How does a protein grip a surface of small, greasy side chains bordered by charges and loop backbone? It has to cover the nonpolar parts closely without leaving polar groups stranded. Such is the site on our target, a stress responsive protein from Pseudomonadota, and our binder is a nanobody. All structures and binding changes here are a computational model's predictions, not observations.

The target sequence: MIKHIVLWRLKNKADVARVKQELESMRGKIPGLLSLEVGVNFAESSPVDLGLYTEFSDRAALNAYSDHPVHVPVKQAVGGLIQDRWVLDYEV

The starting nanobody, numbered sequentially rather than by an antibody scheme: DVQLQESGGGLVQAGGSLRLSCAASGSISDFYLVGWWRQAPGKEREFVARILDDGSILLADSVKGRFTISIDSAENTLALQMNRLKPEDTAVYYCFAYDGAVYWGQGTQVTVSS

This is the structural model for those sequences.
Amino acid sequence: MIKHIVLWRLKNKADVARVKQELESMRGKIPGLLSLEVGVNFAESSPVDLGLYTEFSDRAALNAYSDHPVHVPVKQAVGGLIQDRWVLDYEV
Amino acid sequence: DVQLQESGGGLVQAGGSLRLSCAASGSISDFYLVGWWRQAPGKEREFVARILDDGSILLADSVKGRFTISIDSAENTLALQMNRLKPEDTAVYYCFAYDGAVYWGQGTQVTVSS
């Protein structure tokens, strides 16, 4: 099982709800994407505004997700709103 | 077996308008996502616009404010209204649909002359 975690700082924190909605629109629509959770930061000391937690069946599913037709429009919609992005991929 | 057929492409001068239509052999309401992509010569296919099954619409930044995507449920067609066309919009436009499998139309050429 592959975990793909992405954390973002947004250019404008007012966009958090929009980014969360766009990310959640992918739930249940991509083969091999087993779990999707979007969390909004509540800690004042954190540089992060929100994060995406995803689980994939294998590395091939993660690779297919990158350019998947459900995912590409979401990447484009949120990409202009992002100031910083951090990614952690690991296998369990 | 889903078949998609585009129509409405053609030659238009910059600043003009075109309306593309996509007829589907199956019900458009049965897809998770329907939309339009385009491919310019020498470039990769790029996203233009899509509608999700919950009715939410998304347009690429390059066409936002100029293009409108819609579904005509009575005619079972997907439409793309393209206004204020630019030479950069010149491409083959593909209808696509997704229900767990991906379906593409054959494409319709849109050419915008300056």
């Amino acid at each position: 099982m592959i975990k793909h975690i992405v954390l973002w700082r947004l250019k404008n924190k007012a966009d958090v709800a929009r980014v969360k909605q766009e990310l959640e629109s992918m739930r249940g629509k991509i083969p091999g994407l087993l779990s999707l959770e979007v969390g909004v930061n509540f800690a004042e000391s954190s540089p992060v505004d929100l994060g995406l937690y995803t689980e994939f069946s294998d590395r091939a599913a993660l690779n297919a997700y990158s350019d998947h037709p459900v995912h590409v429009p979401v990447k484009q919609a949120v990409g202009g709103l992002i100031q910083d992005r951090w990614v952690l991929d690991y296998e369990v | 077996d889903v078949q998609l057929q585009e129509s409405g492409g053609g030659l238009v001068q910059a600043g003009g308008s075109l309306r593309l239509s996509c007829a589907a052999s199956g019900s458009i309401s049965d897809f998770y996502l329907v939309g339009w992509w385009r491919q310019a010569p020498g470039k990769e296919r790029e996203f233009v616009a899509r509608i999700l099954d919950d009715g939410s619409i998304l347009l690429a930044d390059s066409v936002k404010g100029r293009f409108t995507i819609s579904i005509d449920s009575a005619e079972n067609t997907l439409a793309l209204q393209m206004n204020r066309l630019k030479p950069e919009d010149t491409a083959v436009y593909y209808c696509f649909a997704y229900d767990g499998a991906v379906y593409w139309g054959q494409g319709t050429q849109v050419t915008v002359s300056s």

The site includes target Glu22, Ser25, the loop from Gly28 to Pro31, and the stretch from His68 to Ala77. Every mutation is in the binder, and each design is compared with the parent sequence, the best so far.

Problem: We mutate Tyr32 to Leu in CDR1, where the tyrosine rests against target Lys29. Might this variant be expected to bind more poorly?

Solution: No, it should bind better, and Leu32 enters the parent sequence. The leucine only grazes Lys29, so added contact does not explain the gain. Perhaps a smaller, nonaromatic side chain is easier to accommodate here.

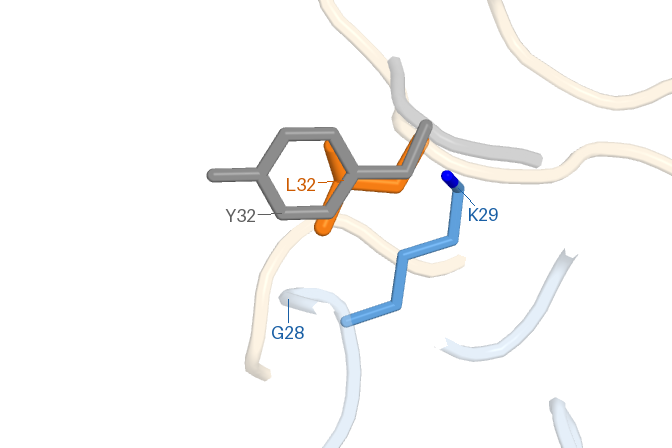
Tyr32 to Leu near target Gly28 and Lys29, with the old side chain gray, the new one orange and target residues blue. Throughout, dashed lines are the polar contacts of just the one model drawn; only those that persist from model to model count as bonds in the text.

Problem: CDR2's Leu52 just brushes target Ser25 and Lys29. Pick the word for predicted binding after Leu52 to Phe: stronger or weaker?

Solution: Much weaker. The ring presses on target Ser25, Lys29 and Val70, and new salt bridges appear elsewhere. But binder Tyr98 loses its hydrogen bond to the Lys29 backbone and its packing on Val70, while binder Arg50 leaves target Pro73. The extra bulk probably displaces better contacts.

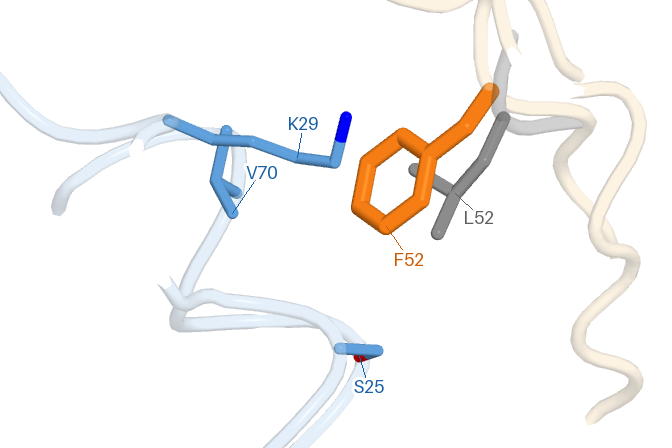
Leu52 to Phe, with target Ser25, Lys29 and Val70.

Problem: Gly100 in CDR3 has no lasting contact with the target. May I ask whether Gly100 to Tyr is bad news for binding?

Solution: No, the prediction is good news, and we keep Tyr100. It hydrogen-bonds to the backbone of target Gly28 and packs on Lys29 and Pro31. Tyrosine plausibly suits this loop because it offers both a flat face for nonpolar carbons and a polar tip.

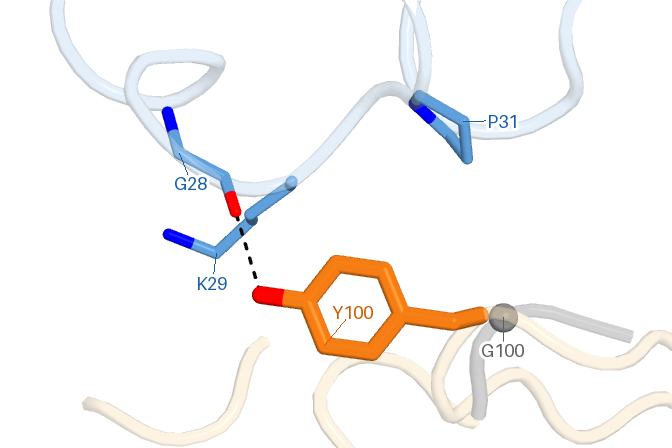
Gly100 to Tyr, with target Gly28, Lys29 and Pro31.

Problem: With Tyr100 now holding target Gly28, Lys29 and Pro31, is Tyr100 to Val likely to make the binder stickier?

Solution: No, likely less sticky. Valine makes no stable contact, and binder Tyr98 again loses its hold on target Lys29 and Val70. Being hydrophobic seems insufficient without the length to reach the loop.

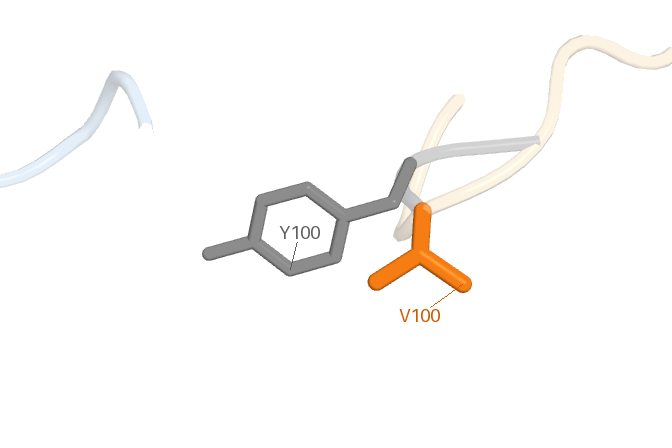
Tyr100 to Val, with the old binder laid onto the new pose and no target residue near enough to draw.

Problem: We combine Leu33 to Val, Leu52 to Thr and Tyr98 to Ala. Leu33 packs on target Val70, and Leu52 skims Ser25. Tyr98 hydrogen-bonds to His68 and the Lys29 backbone while packing on His68 and Val70. Is this an improvement or a regression in modelled binding?

Solution: A large regression, with no reliable placement of the binder. Losing Tyr98's ring and hydrogen bonds is a plausible cause, but all three side chains shrink, and we cannot apportion the blame.

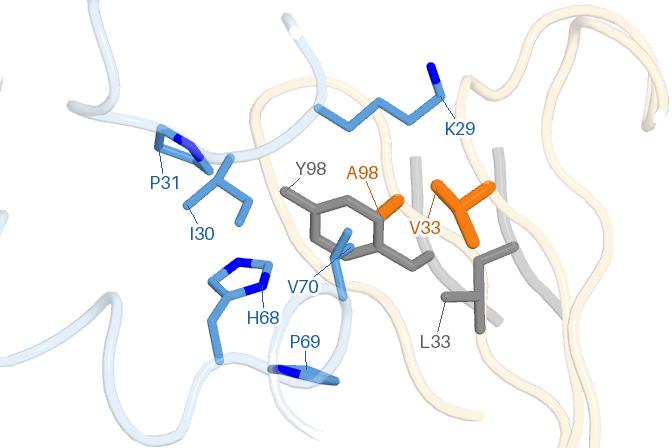
Tyr98 to Ala and Leu33 to Val, with target Lys29 to Pro31 and His68 to Val70.

Problem: Asp54 in CDR2 has no persistent partner on the target. Should we expect Asp54 to Asn to bind more poorly?

Solution: No, binding should be similar, and the parent sequence stays. Asparagine finds no partner either, so this charge appears to matter little by itself.

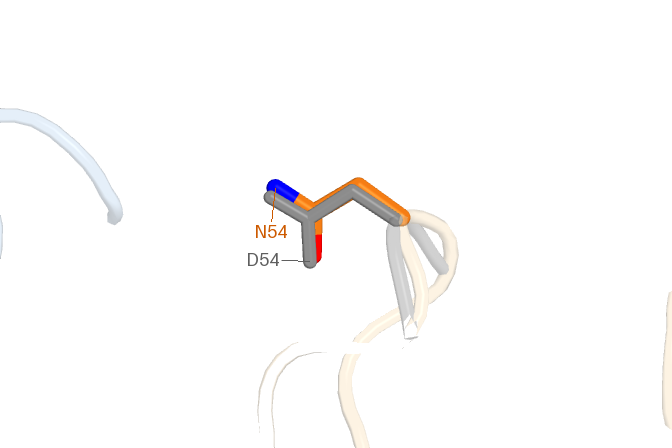
Asp54 to Asn, with no target residue close enough to draw.

Problem: Take Arg50 to Pro, Phe96 to Asp and Tyr98 to Asn together. Arg50 lies on target Pro73, Phe96 on Pro69, and Tyr98 spans Lys29, His68 and Val70. Is predicted binding stronger or weaker?

Solution: Far weaker, and the model cannot settle on a pose. Small polar groups probably cover this greasy patch poorly, and proline may distort the binder's strand. No single mutation is isolated as the cause.

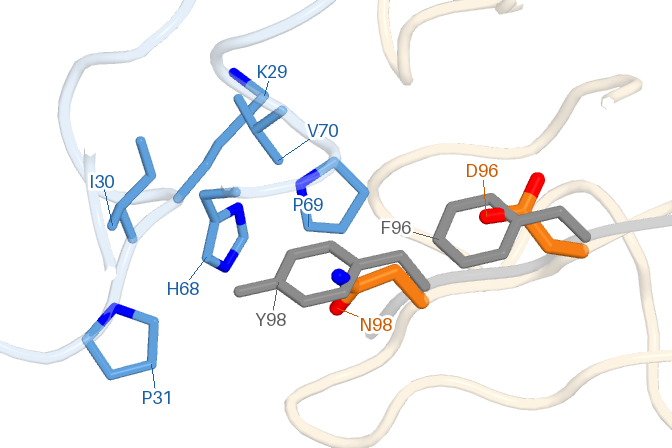
Tyr98 to Asn and Phe96 to Asp, laid onto the earlier design's pose, with target Lys29 to Pro31 and His68 to Val70.

Problem: Consider Leu33 to Arg, Leu52 to Ala and Tyr98 to Ser. The leucines meet target Val70 and, faintly, Ser25, while the tyrosine engages Lys29, His68 and Val70. Would you call this bad news for binding?

Solution: Yes, very bad news by prediction, with no trustworthy complex to inspect. A charge beside target Val70 could be costly, as could the missing tyrosine, but their effects are entangled.

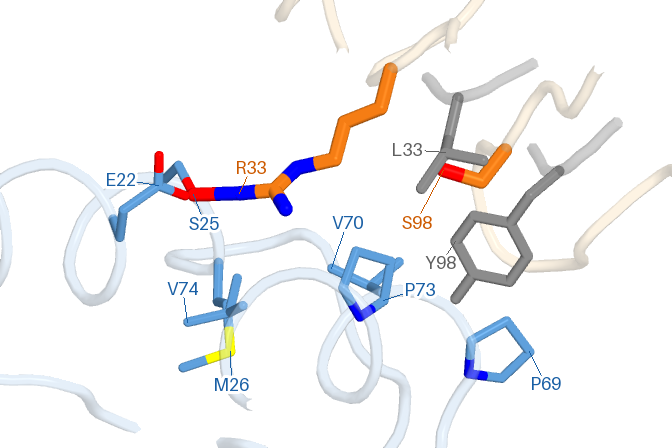
Tyr98 to Ser and Leu33 to Arg, with target Glu22, Ser25, Met26, Pro69, Val70, Pro73 and Val74.

Problem: CDR2's Ile57 makes no regular contact with the target. Is Ile57 to Thr likely to make the binder stickier?

Solution: No, likely unchanged, so we retain isoleucine. Threonine also stays clear of the target, which presumably makes the added polarity harmless.

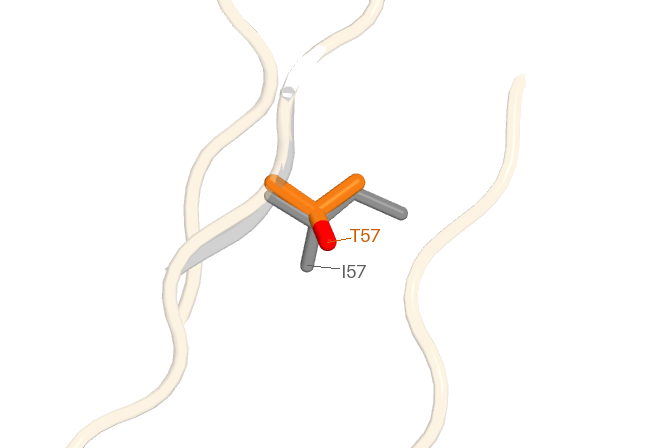
Ile57 to Thr, with no target residue within drawing range.

Problem: We join Asp54 to Asn with CDR3's Asp99 to Asn and Val102 to Ala. None of these residues steadily touches the target. For predicted binding, is this an improvement or a regression?

Solution: An improvement, and all three join the parent sequence. They still make no lasting contact, but binder Leu32 now packs on target Lys29, Leu58 on Glu22, and Trp37 on Pro73 instead of Val72. Altered charge or loop shape may help indirectly. Asn54 alone was neutral, and we cannot say which mutation deserves credit.

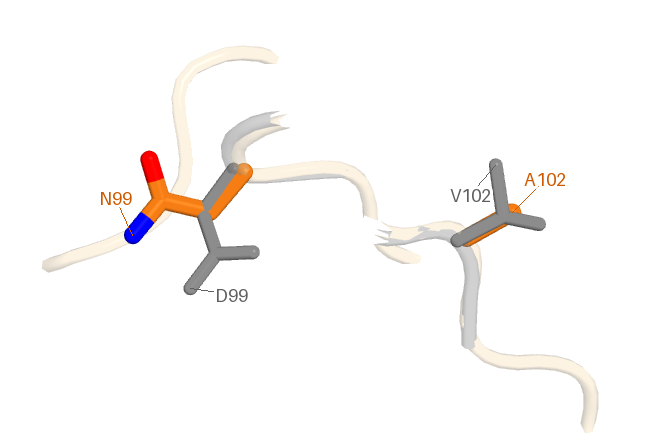
Val102 to Ala and Asp99 to Asn, with no target residue near enough to show.

Problem: Leu33 in CDR1 sits against target Val70. Might Leu33 to Val, on its own, be expected to bind more poorly?

Solution: Yes, poorer binding is expected. The shorter valine hardly reaches Val70, suggesting that leucine's length matters. Binder Arg50 gains a salt bridge to target Glu22 but leaves Pro73, so a new ion pair does not rescue the design.

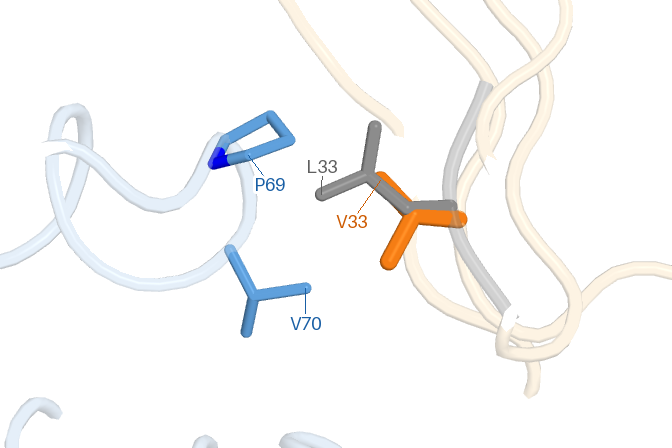
Leu33 to Val, with target Pro69 and Val70.

Problem: Tyr100 bonds to the backbone of target Gly28 and covers Lys29 and Pro31. Which word fits the predicted binding of Tyr100 to Glu: stronger or weaker?

Solution: Weaker by a wide margin. Glutamate forms no steady contact, even with the positive Lys29. Binder Tyr98 loses its bond to that residue's backbone, and Trp37 leaves target Pro69. The loop apparently rewards a ring more than an opposite charge.

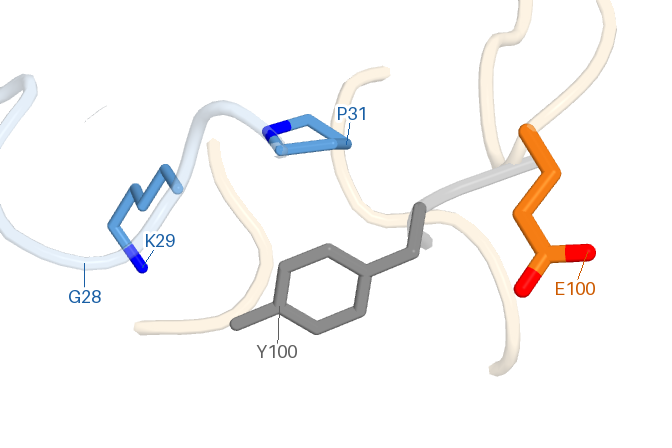
Tyr100 to Glu, with target Gly28, Lys29 and Pro31.

Problem: Leu52 has only a glancing contact with target Ser25. If I may ask, is Leu52 to Val bad news for binding?

Solution: Yes, the model says it is. Valine loses even that touch. Since phenylalanine also fares badly, this position seems to need leucine's intermediate size and shape, though so faint a contact explains little.

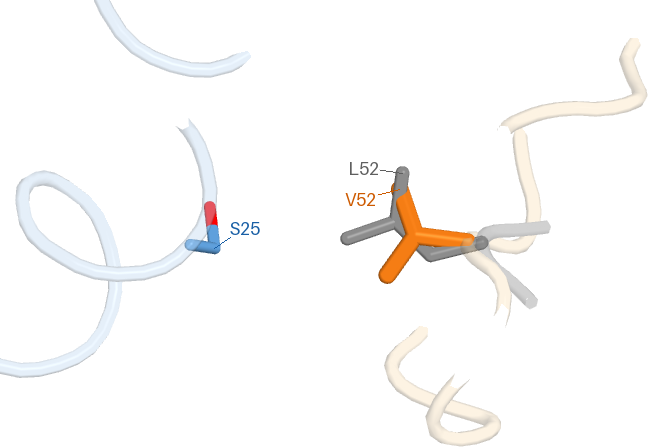
Leu52 to Val, with target Ser25.

Problem: We try Leu32 to Tyr, Leu58 to Tyr and Ala102 to Val. Leu32 packs on target Lys29, Leu58 on Glu22, Pro73 and Ala77, and Ala102 has no steady partner. Is the binder likely to be stickier?

Solution: No, likely far less sticky. Tyr32 hydrogen-bonds to the backbone of target Ser25, and Tyr58 to those of Gln76 and Ala77. Yet position 58 leaves Glu22, and binder Tyr100 loses target Pro31. The rings may crowd the fit, but two mutations also undo earlier changes, so Tyr58 cannot be judged alone.

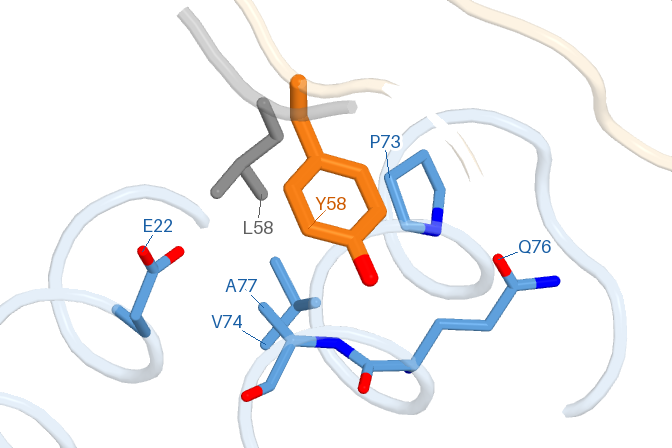
Leu58 to Tyr, with target Glu22, Pro73, Val74, Gln76 and Ala77.

Problem: Take Asn54 to Ser, Tyr100 to Glu and Ala102 to Glu. Of the old residues, only Tyr100 holds the target, at Gly28, Lys29 and Pro31. Does modelled binding improve or regress?

Solution: It regresses sharply. Ser54 grazes target Lys29 and Glu102 packs on Pro69, while Glu100 again finds no partner. Glu100 alone was already very costly, so it could account for the result.

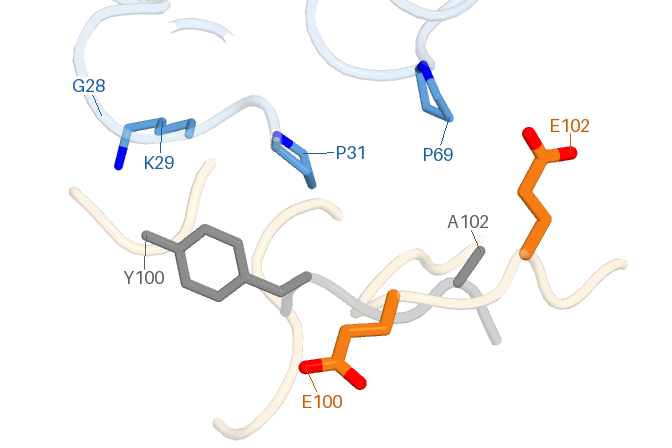
Tyr100 to Glu and Ala102 to Glu, with target Gly28, Lys29, Pro31 and Pro69.

Problem: Asp53 in CDR2, salt-bridged to target Lys29 at the start, now only brushes it. Would you expect Asp53 to Trp to bind more poorly?

Solution: Yes, far poorer binding is expected, and no dependable pose emerges. Tryptophan may be too bulky here, or the negative charge may matter more than its light contact suggests.

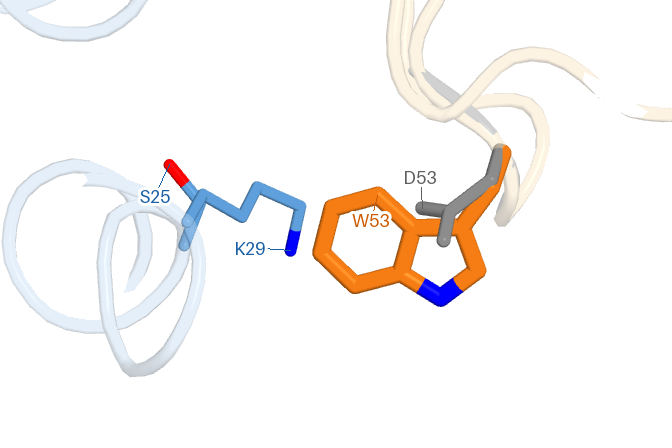
Asp53 to Trp, laid onto the earlier design's pose, with target Ser25 and Lys29.

Problem: Leu32 leans on target Lys29. After Leu32 to Phe, is predicted binding stronger or weaker?

Solution: Weaker. Phenylalanine touches both Lys29 and target Val70, but binder Tyr100 loses target Pro31, as it did when Tyr32 returned. Both aromatics trail leucine here, perhaps because a ring disturbs its neighbours' seating.

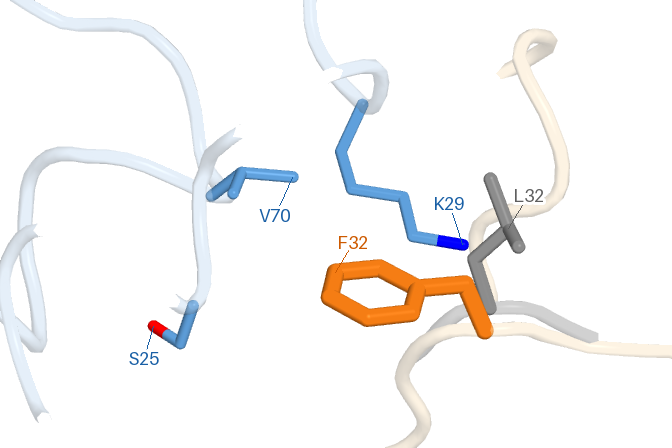
Leu32 to Phe, with target Ser25, Lys29 and Val70.

Problem: Leu58 in CDR2 covers target Glu22, Pro73 and Ala77. Would you say Leu58 to Ser is bad news for binding?

Solution: Yes, bad news is predicted. Serine scarcely reaches Pro73, and binder Phe47 loses target Gln76. A small polar group probably leaves this nonpolar surface uncovered.

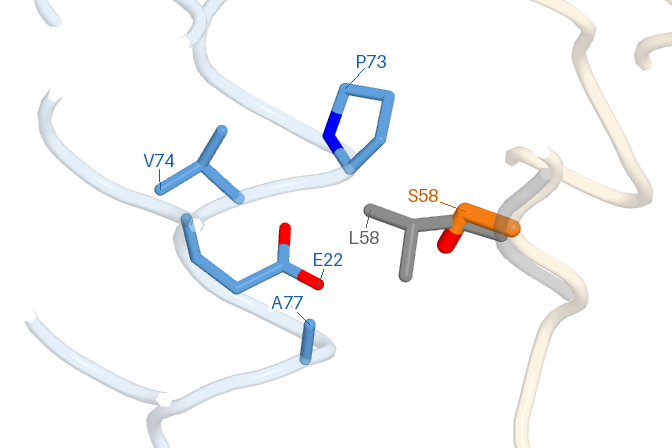
Leu58 to Ser, with target Glu22, Pro73, Val74 and Ala77.

The best design carries Tyr32 to Leu, Asp54 to Asn, Asp99 to Asn, Gly100 to Tyr and Val102 to Ala. It has a confidently modelled interface and is predicted to bind far better than the start.

Its sequence: DVQLQESGGGLVQAGGSLRLSCAASGSISDFLLVGWWRQAPGKEREFVARILDNGSILLADSVKGRFTISIDSAENTLALQMNRLKPEDTAVYYCFAYNYAAYWGQGTQVTVSS

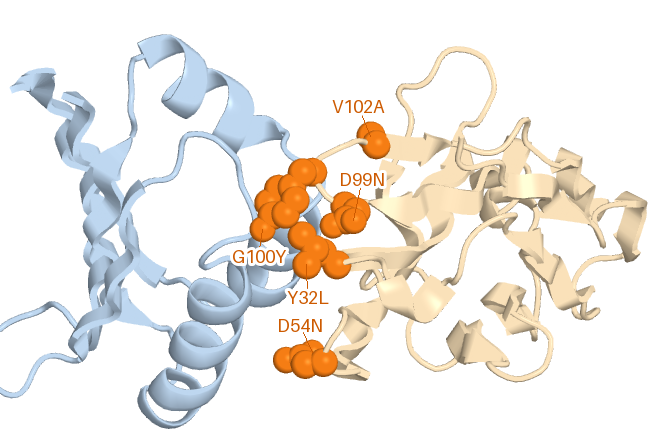
The whole final complex, with the target pale blue, the binder pale orange and side chains that differ from the start as orange spheres.

What, then, does this target want? The predictions favor tyrosines that combine packing with backbone hydrogen bonds: binder Tyr100 on target Gly28, Lys29 and Pro31, and Tyr98 on Lys29, His68 and Val70, although Tyr98 is only ever replaced alongside other residues. They favor leucine at binder position 32 against target Lys29, at 33 against Val70, at 52 near Ser25, and at 58 across Glu22, Pro73 and Ala77. Binder Trp37, Phe47, Arg50 and Phe96 complete the cover over target Pro69, Pro73 and Gln76, though none is tested singly.

The predictions argue against aromatics at binder positions 32 and 52, tryptophan at 53, shorter side chains at 33, 52 and 58, and valine or glutamate at 100. Positions 54 and 57 tolerate the modest swaps tried. Above all, they favor preserving the close nonpolar fit, since extra salt bridges and hydrogen bonds repeatedly appear in designs expected to bind worse.